The target was the YopX protein domain-containing protein.

Target sequence: MREIKFQCIYRPTKEKFKPSKIDLINGNVFGNFDGELYDYCYFSLTPNGYGDAWLRQYTGLHDNTKWDELTNQEQQEWLETGKTKEEWEGKEIYEGDILKSQHGQIGRIQWDESRLTYVVTWSAETSKFGEEYDSYLIRAIYKSKVIGNIYENPDLLGVSECER

Starting minibinder sequence: GPRELRAEVTAEQDGDEVTLYVEFRDADDEDPEDEDLASRATIVFPAADPSAFTATLNLGGGLDLFDVVDAMYDVVGDYAAQ

A model of the two together, with the target as the first chain:
Amino acid sequence: MREIKFQCIYRPTKEKFKPSKIDLINGNVFGNFDGELYDYCYFSLTPNGYGDAWLRQYTGLHDNTKWDELTNQEQQEWLETGKTKEEWEGKEIYEGDILKSQHGQIGRIQWDESRLTYVVTWSAETSKFGEEYDSYLIRAIYKSKVIGNIYENPDLLGVSECER
Amino acid sequence: GPRELRAEVTAEQDGDEVTLYVEFRDADDEDPEDEDLASRATIVFPAADPSAFTATLNLGGGLDLFDVVDAMYDVVGDYAAQ
């Protein structure tokens, strides 16, 4: 069965949280943020859309981050979930994540409507073509690592990723 | 997993500029005469700075652009190491 899960970024404080409830009728997400134990706010599916939270879906895929590349805090957080070091498969990749390839290509994750799958759009500045190109996420994951996301780290994509 | 590619390279140099003409195919390609299965790149760089290479590409054979771009780095690196 496909794993369905989400992450939110609460824009006013840049806090990341896992929503405990998503209300699709009222357009709200619920969770712990802004110093509150349980609260809610409007969400958008885009990083700069309407609402205070950006709701982004897990792609079902992991990047190429090795266990030894994790910080001590990240390793402890993993072990606290009851999993072992040997079960580590890489960082979970969410919509809007930014990947860096082993050769320094920088790209953003997005859903491709025409292909019905996730792609990486590799930046013009790092692509070697002088323009952006898309590739399948499932092909890129074995040689790429999550380095941020398009909301917190827009500068990683260069000046061509200025907000419209 | 990662996709293995084979590359056949023809190199030209005009002054300080190197041009590589590269035919990429899946390493498992059983029909090397089928031109539709090949991807072809033209890679250009200053002889003094291969890392500054740029390329154009005609993608074929259902190959993924990421795999081809990744393989272009290997081709340029192998040429520079000669």

Every structure and outcome described here was computed, and none came from a measurement.

The first candidate made three substitutions in the binder: G1L, A55P and V69A. G1 had formed a backbone hydrogen bond to target R139, A55 had paired its strand backbone with target K128 and touched F129, and the helix residue V69 had rested against target F129 and Y133. The candidate scored below the starting design, which remained the baseline. L1 found no lasting partner, and P55 lost the backbone bond, as expected for a residue with no amide hydrogen. A69 kept valine's neighbours. The lost bonds probably contributed, although no substitution could be blamed individually.

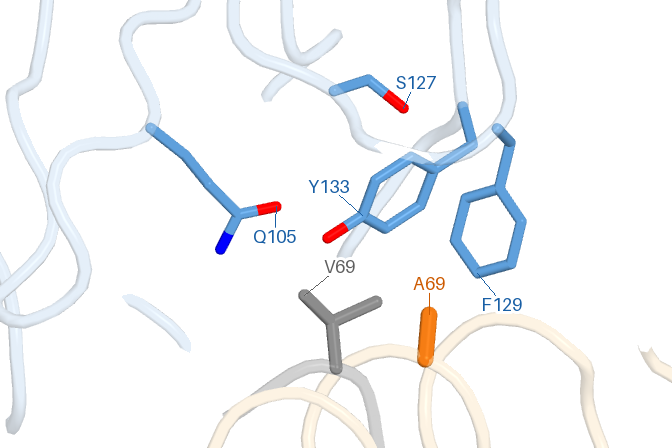
V69A beside target Q105, S127, F129 and Y133, with the old side chain gray, the new one orange and the target's residues blue. Dashes in these pictures mark polar contacts in a single prediction; some don't hold up in repeat predictions, and the text doesn't count them.

Next came A55T, D64I and D70A. Besides the strand position paired with target K128, these altered loop residue D64, which hydrogen-bonded to the backbone of target Y136, and helix residue D70, which bonded to target Q102 and H103 and formed a salt bridge with K143. The modelled interface deteriorated severely. No reliable placement of the binder emerged, possibly because two carboxylates had given way to side chains unable to form hydrogen bonds.

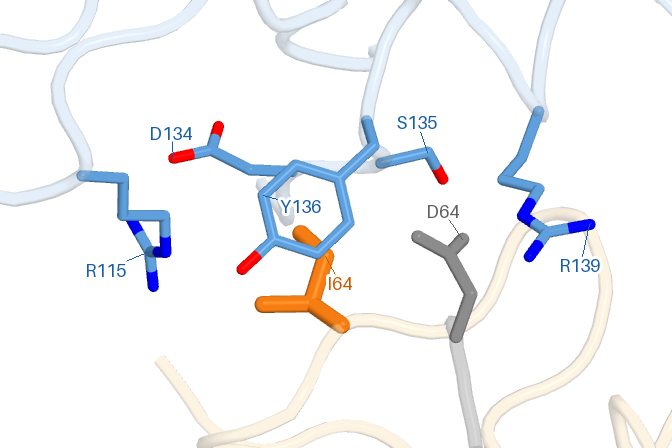
D64I among target S135, Y136 and R139.

R3I replaced an arginine in the binder's N-terminal loop that lay against target R139, one positive charge beside another. This candidate scored above the baseline and took its place. I3 still touched R139, suggesting that a nonpolar side chain could lie along the arginine's carbon stem without the repulsion.

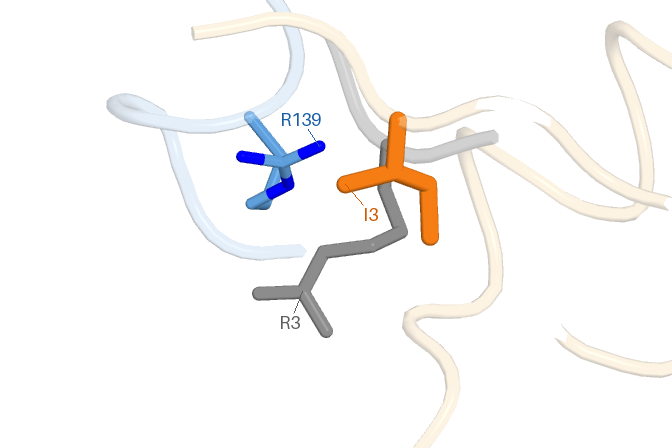
R3I next to target R139.

With I3 carried forward, V69H put an imidazole ring where the binder's valine met target F129 and Y133. It was predicted to be very harmful. The binder's position became uncertain, perhaps because a rigid ring fitted poorly between the helix and the target.

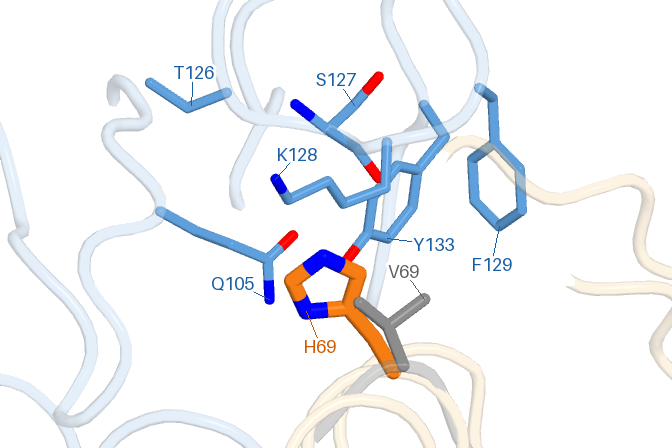
V69H laid onto the baseline pose, near target Q105, F129 and Y133.

Another candidate combined A55R, D64L and Y73T. In the baseline, A55 and D64 bonded to the target backbone at K128 and Y136 respectively, while Y73 leaned on target H103 and K128. The combination scored far below the baseline and gave no trustworthy complex. Losing the aspartate's hydrogen bond or the tyrosine's broad face could have mattered, as could adding a long arginine.

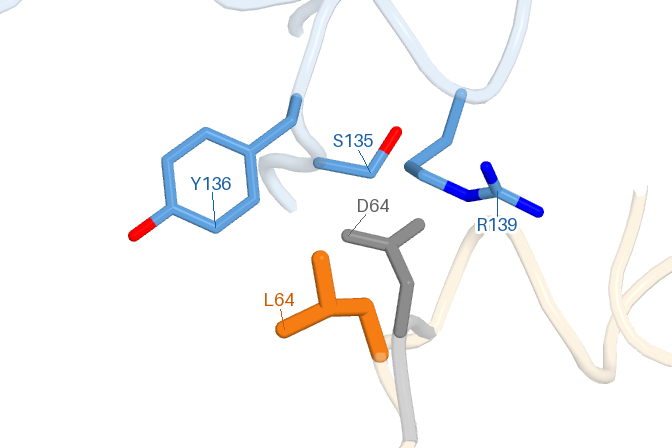
D64L superimposed on the baseline pose, with target S135, Y136 and R139.

V69Y exchanged the valine beside target F129 and Y133 for tyrosine. The modelled interface deteriorated sharply, leaving no dependable contacts to inspect. Aromatic neighbours can favor another ring, but only if there is room to stack, and here there may have been too little.

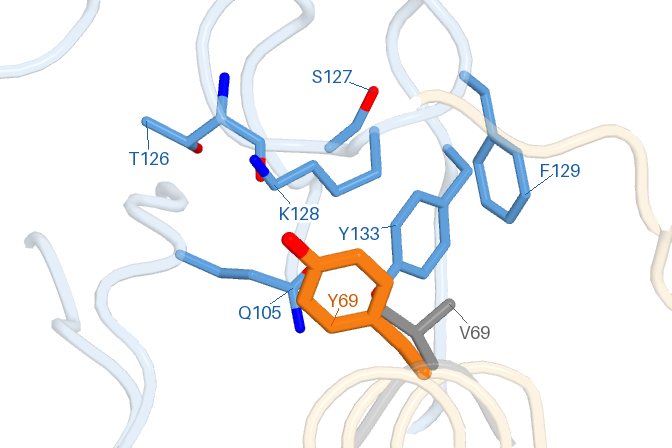
V69Y overlaid on the baseline pose, among target Q105, S127, F129 and Y133.

On the binder's helix, D67 formed a salt bridge with target R139, and D67E kept its charge while adding one methylene group. The substitution was predicted to be strongly harmful. The binder could not be placed with confidence, and the contacts did not explain why so small a change cost so much.

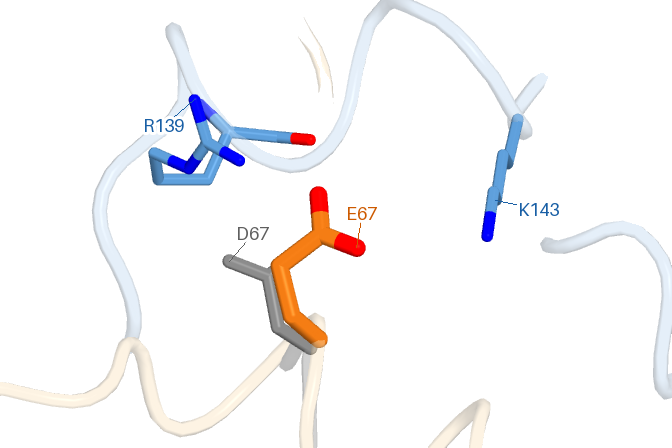
D67E laid onto the baseline pose, beside target R139 and K143.

F66M put a flexible methionine in place of the binder ring nestled among target S101, W122, A140 and K143. This candidate scored far below the baseline, with no convincing bound arrangement. Both residues are hydrophobic, so the site probably depended on phenylalanine's flat shape and bulk as well.

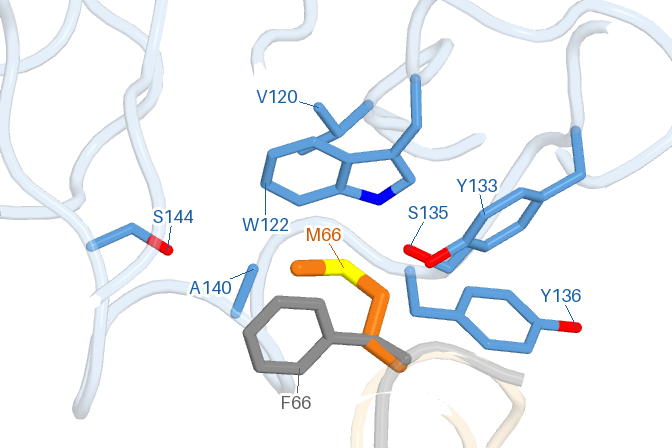
F66M on the baseline pose, surrounded by target W122, Y133, A140 and S144.

I3E placed a negative charge where the binder's isoleucine touched the positive target R139. The modelled interface deteriorated greatly, and no reliable pose remained in which to look for a salt bridge. Since isoleucine had outscored side chains of either charge, nonpolar contact seemed to matter more here than charge pairing.

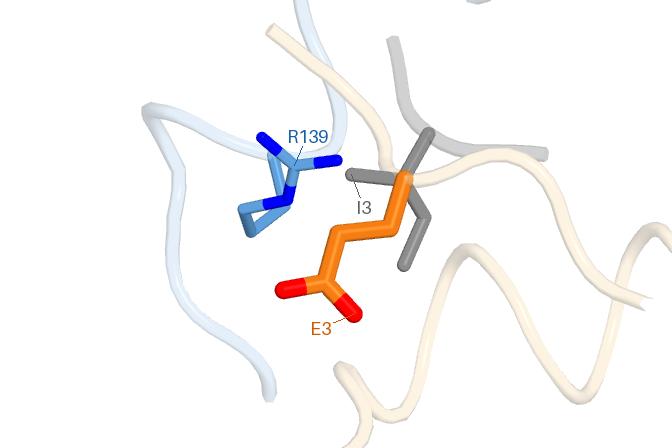
I3E superimposed on the baseline pose, next to target R139.

S51W, L65M and D70W were tried together. The backbone of S51 had bonded to target K128, L65 had touched target Y133, and D70 had engaged target Q102 and K143. The set was predicted to be highly harmful, and the binding geometry was left unresolved. A bulky indole among the aspartate's polar partners was a plausible cause, though it was not tested alone.

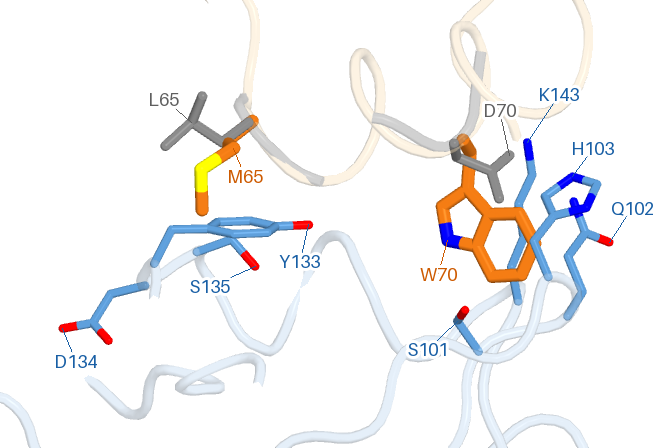
D70W and L65M overlaid on the baseline pose, with target Q102, H103, Y133 and K143.

The next candidate carried F53Y, A55Y and V69Q. Binder F53 and A55 both held target K128 through backbone hydrogen bonds, and V69 sat against target F129 and Y133. It scored far below the baseline and yielded no credible docking. Three larger side chains may have crowded the same target loop, but the result said little about any one of them.

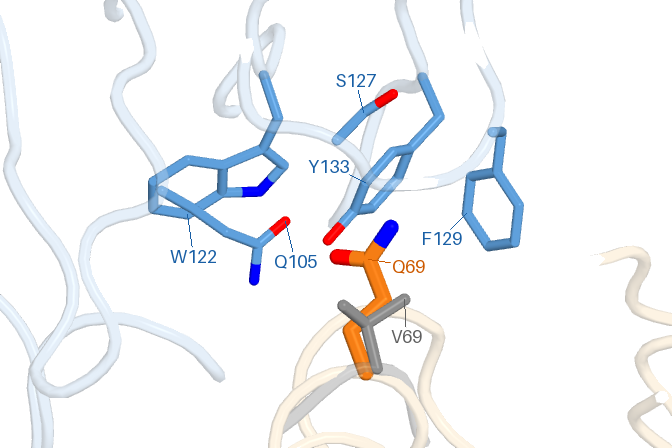
V69Q laid onto the baseline pose, near target Q105, S127, F129 and Y133.

A55F, L57F and V69I added hydrophobic bulk where binder A55 paired with target K128, and where L57 and V69 touched target F129. The modelled interface deteriorated drastically. With the binder's placement in doubt, overfilling the space around F129 was only a possible explanation.

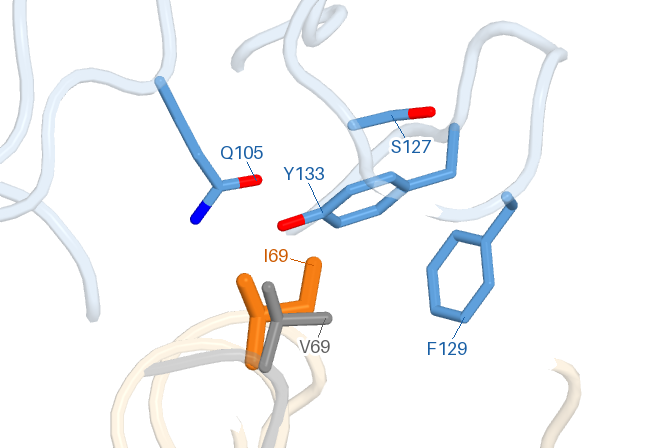
V69I on the baseline pose, beside target Q105, S127, F129 and Y133.

P2A removed the binder proline that rested on target Y142. The change was predicted to be very harmful. A2 only grazed the tyrosine, which suggested that proline's ring had supplied useful contact surface and perhaps stiffened the N-terminal loop.

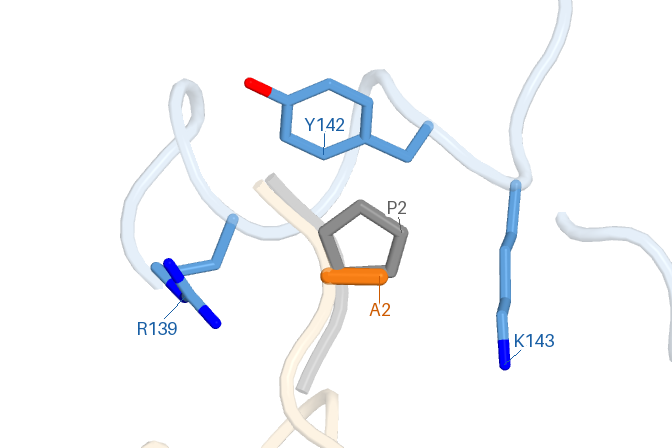
P2A with target R139, Y142 and K143.

V69E introduced a carboxylate where the binder's valine contacted target F129 and Y133. The modelled interface improved, and this candidate became the baseline. E69 hydrogen-bonded to target Q105, Y133 and the backbone of K128, while lying against S127 and F129. Elsewhere, binder F66 gained contact with target Q105, and binder G1 lost its bond to target R139. Glutamate's slender, flexible chain apparently reached polar groups that valine could not use, in a space that had not suited the rings of histidine or tyrosine.

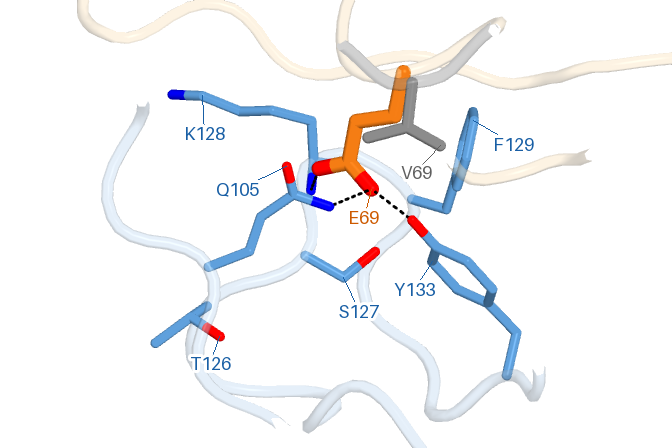
V69E among target Q105, S127, K128, F129 and Y133.

In the binder now carrying I3 and E69, L65G removed a side chain that touched target F129 and Y133. The candidate scored far below the baseline. The binder shifted, with G65 bonding to the backbone of target Y136 and D64 forming a salt bridge with target R115, while F66 lost contact with target S101 and Q105. The new bonds apparently did not make up for the lost packing, and glycine may also have loosened the helix.

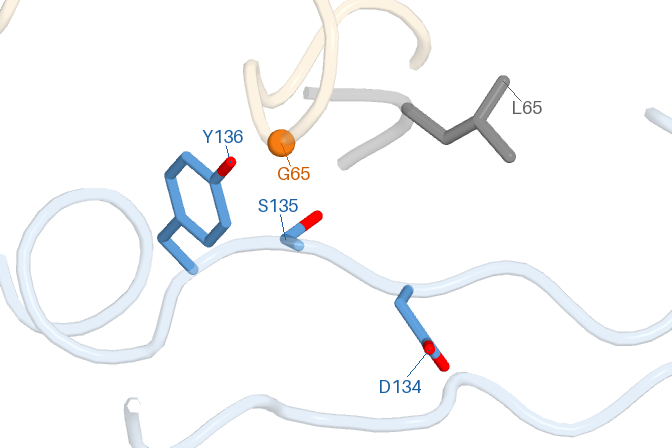
L65G with the old binder laid onto the new pose, near target D134, S135 and Y136.

D67Q swapped the binder aspartate that paired with target R139 for a neutral amide. It was predicted to be harmless, scoring about level with the baseline, and was not carried forward. Q67 touched R139 without a salt bridge, and binder D70 lost its packing against target K143. The charge at position 67 therefore seemed dispensable in this background. Glutamine is about as long as glutamate, so length alone was an unlikely explanation for the D67E result, although the baselines differed.

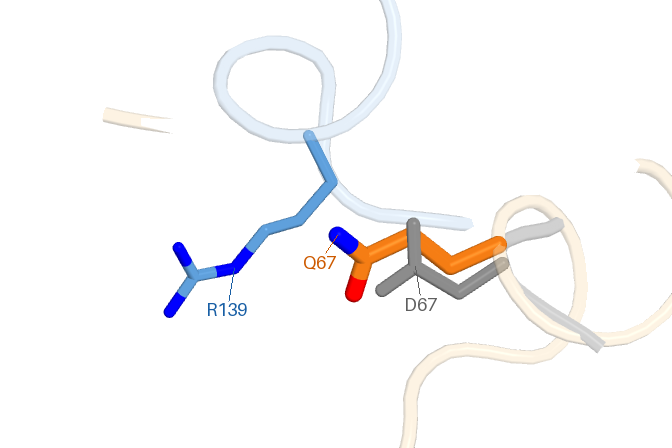
D67Q beside target R139.

L65R, D70E and Y73H all lay along the binder's helix. L65 had contacted target F129 and Y133, D70 had bonded to target Q102, H103 and K143, and Y73 had rested on target H103 and K128. Together they were predicted to be helpful, and all three entered the baseline. R65 kept leucine's contacts and added a salt bridge to target E131. E70 retained the hydrogen bonds to Q102 and H103 and still touched K143, though without the salt bridge, while H73 kept tyrosine's partners. The new charge pair was a plausible source of the gain, but no candidate isolated it.

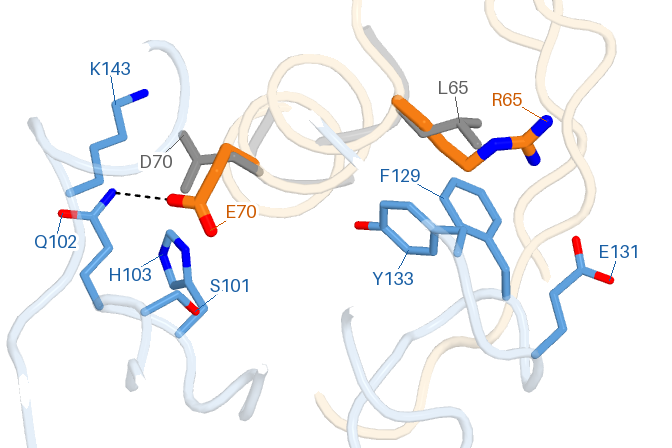
D70E and L65R with target Q102, H103, F129, E131, Y133 and K143.

S51Y, F53Y and F66W enlarged two binder loop residues whose backbones bonded to target K128, along with the helix ring enclosed by target S101, Q105, W122, R139, A140 and K143. The modelled interface deteriorated badly, and the baseline was kept. No well-defined complex was obtained. Tryptophan may have been too large for the phenylalanine site, although either tyrosine could also have contributed.

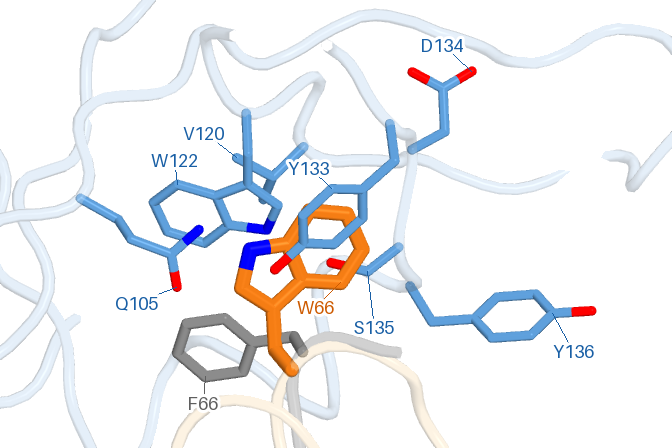
F66W overlaid on the baseline pose, near target Q105, W122, Y133 and Y136.

The best design overall carried R3I, L65R, V69E, D70E and Y73H. It scored far above the starting design, and its interface was predicted with confidence.

Its sequence: GPIELRAEVTAEQDGDEVTLYVEFRDADDEDPEDEDLASRATIVFPAADPSAFTATLNLGGGLDRFDVEEAMHDVVGDYAAQ

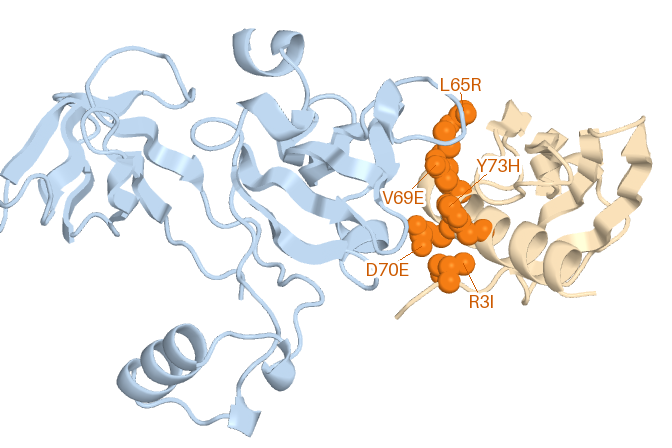
The whole final complex, with the target pale blue, the binder pale orange and the side chains that differ from the start as orange spheres.

For this target, the predictions favored a binder helix with phenylalanine at position 66, against target W122 and A140, and glutamate at 69, hydrogen-bonded to target Q105, S127, Y133 and the K128 backbone. As a group, they also favored arginine at 65 near target E131, glutamate at 70 facing target Q102 and H103, and histidine at 73. Binder position 67 accepted aspartate or glutamine beside target R139.

Outside the helix, the preferred binder had proline at 2 against target Y142 and nonpolar isoleucine at 3 against target R139. It kept D64 bonded to the backbone of target Y136, L57 against target F129, and backbone bonds from positions 51, 53 and 55 to target K128. Those residues were changed only in combinations, so their individual needs remained less certain.

The predictions disfavored rings at binder position 69, methionine at 66, glycine at 65, glutamate at 67, alanine at 2, a charge at 3, and several bulky additions at once around target K128 and F129. Overall, they favored preserving close-fitting nonpolar contacts while flexible polar side chains reached the target's nearby hydrogen-bonding groups.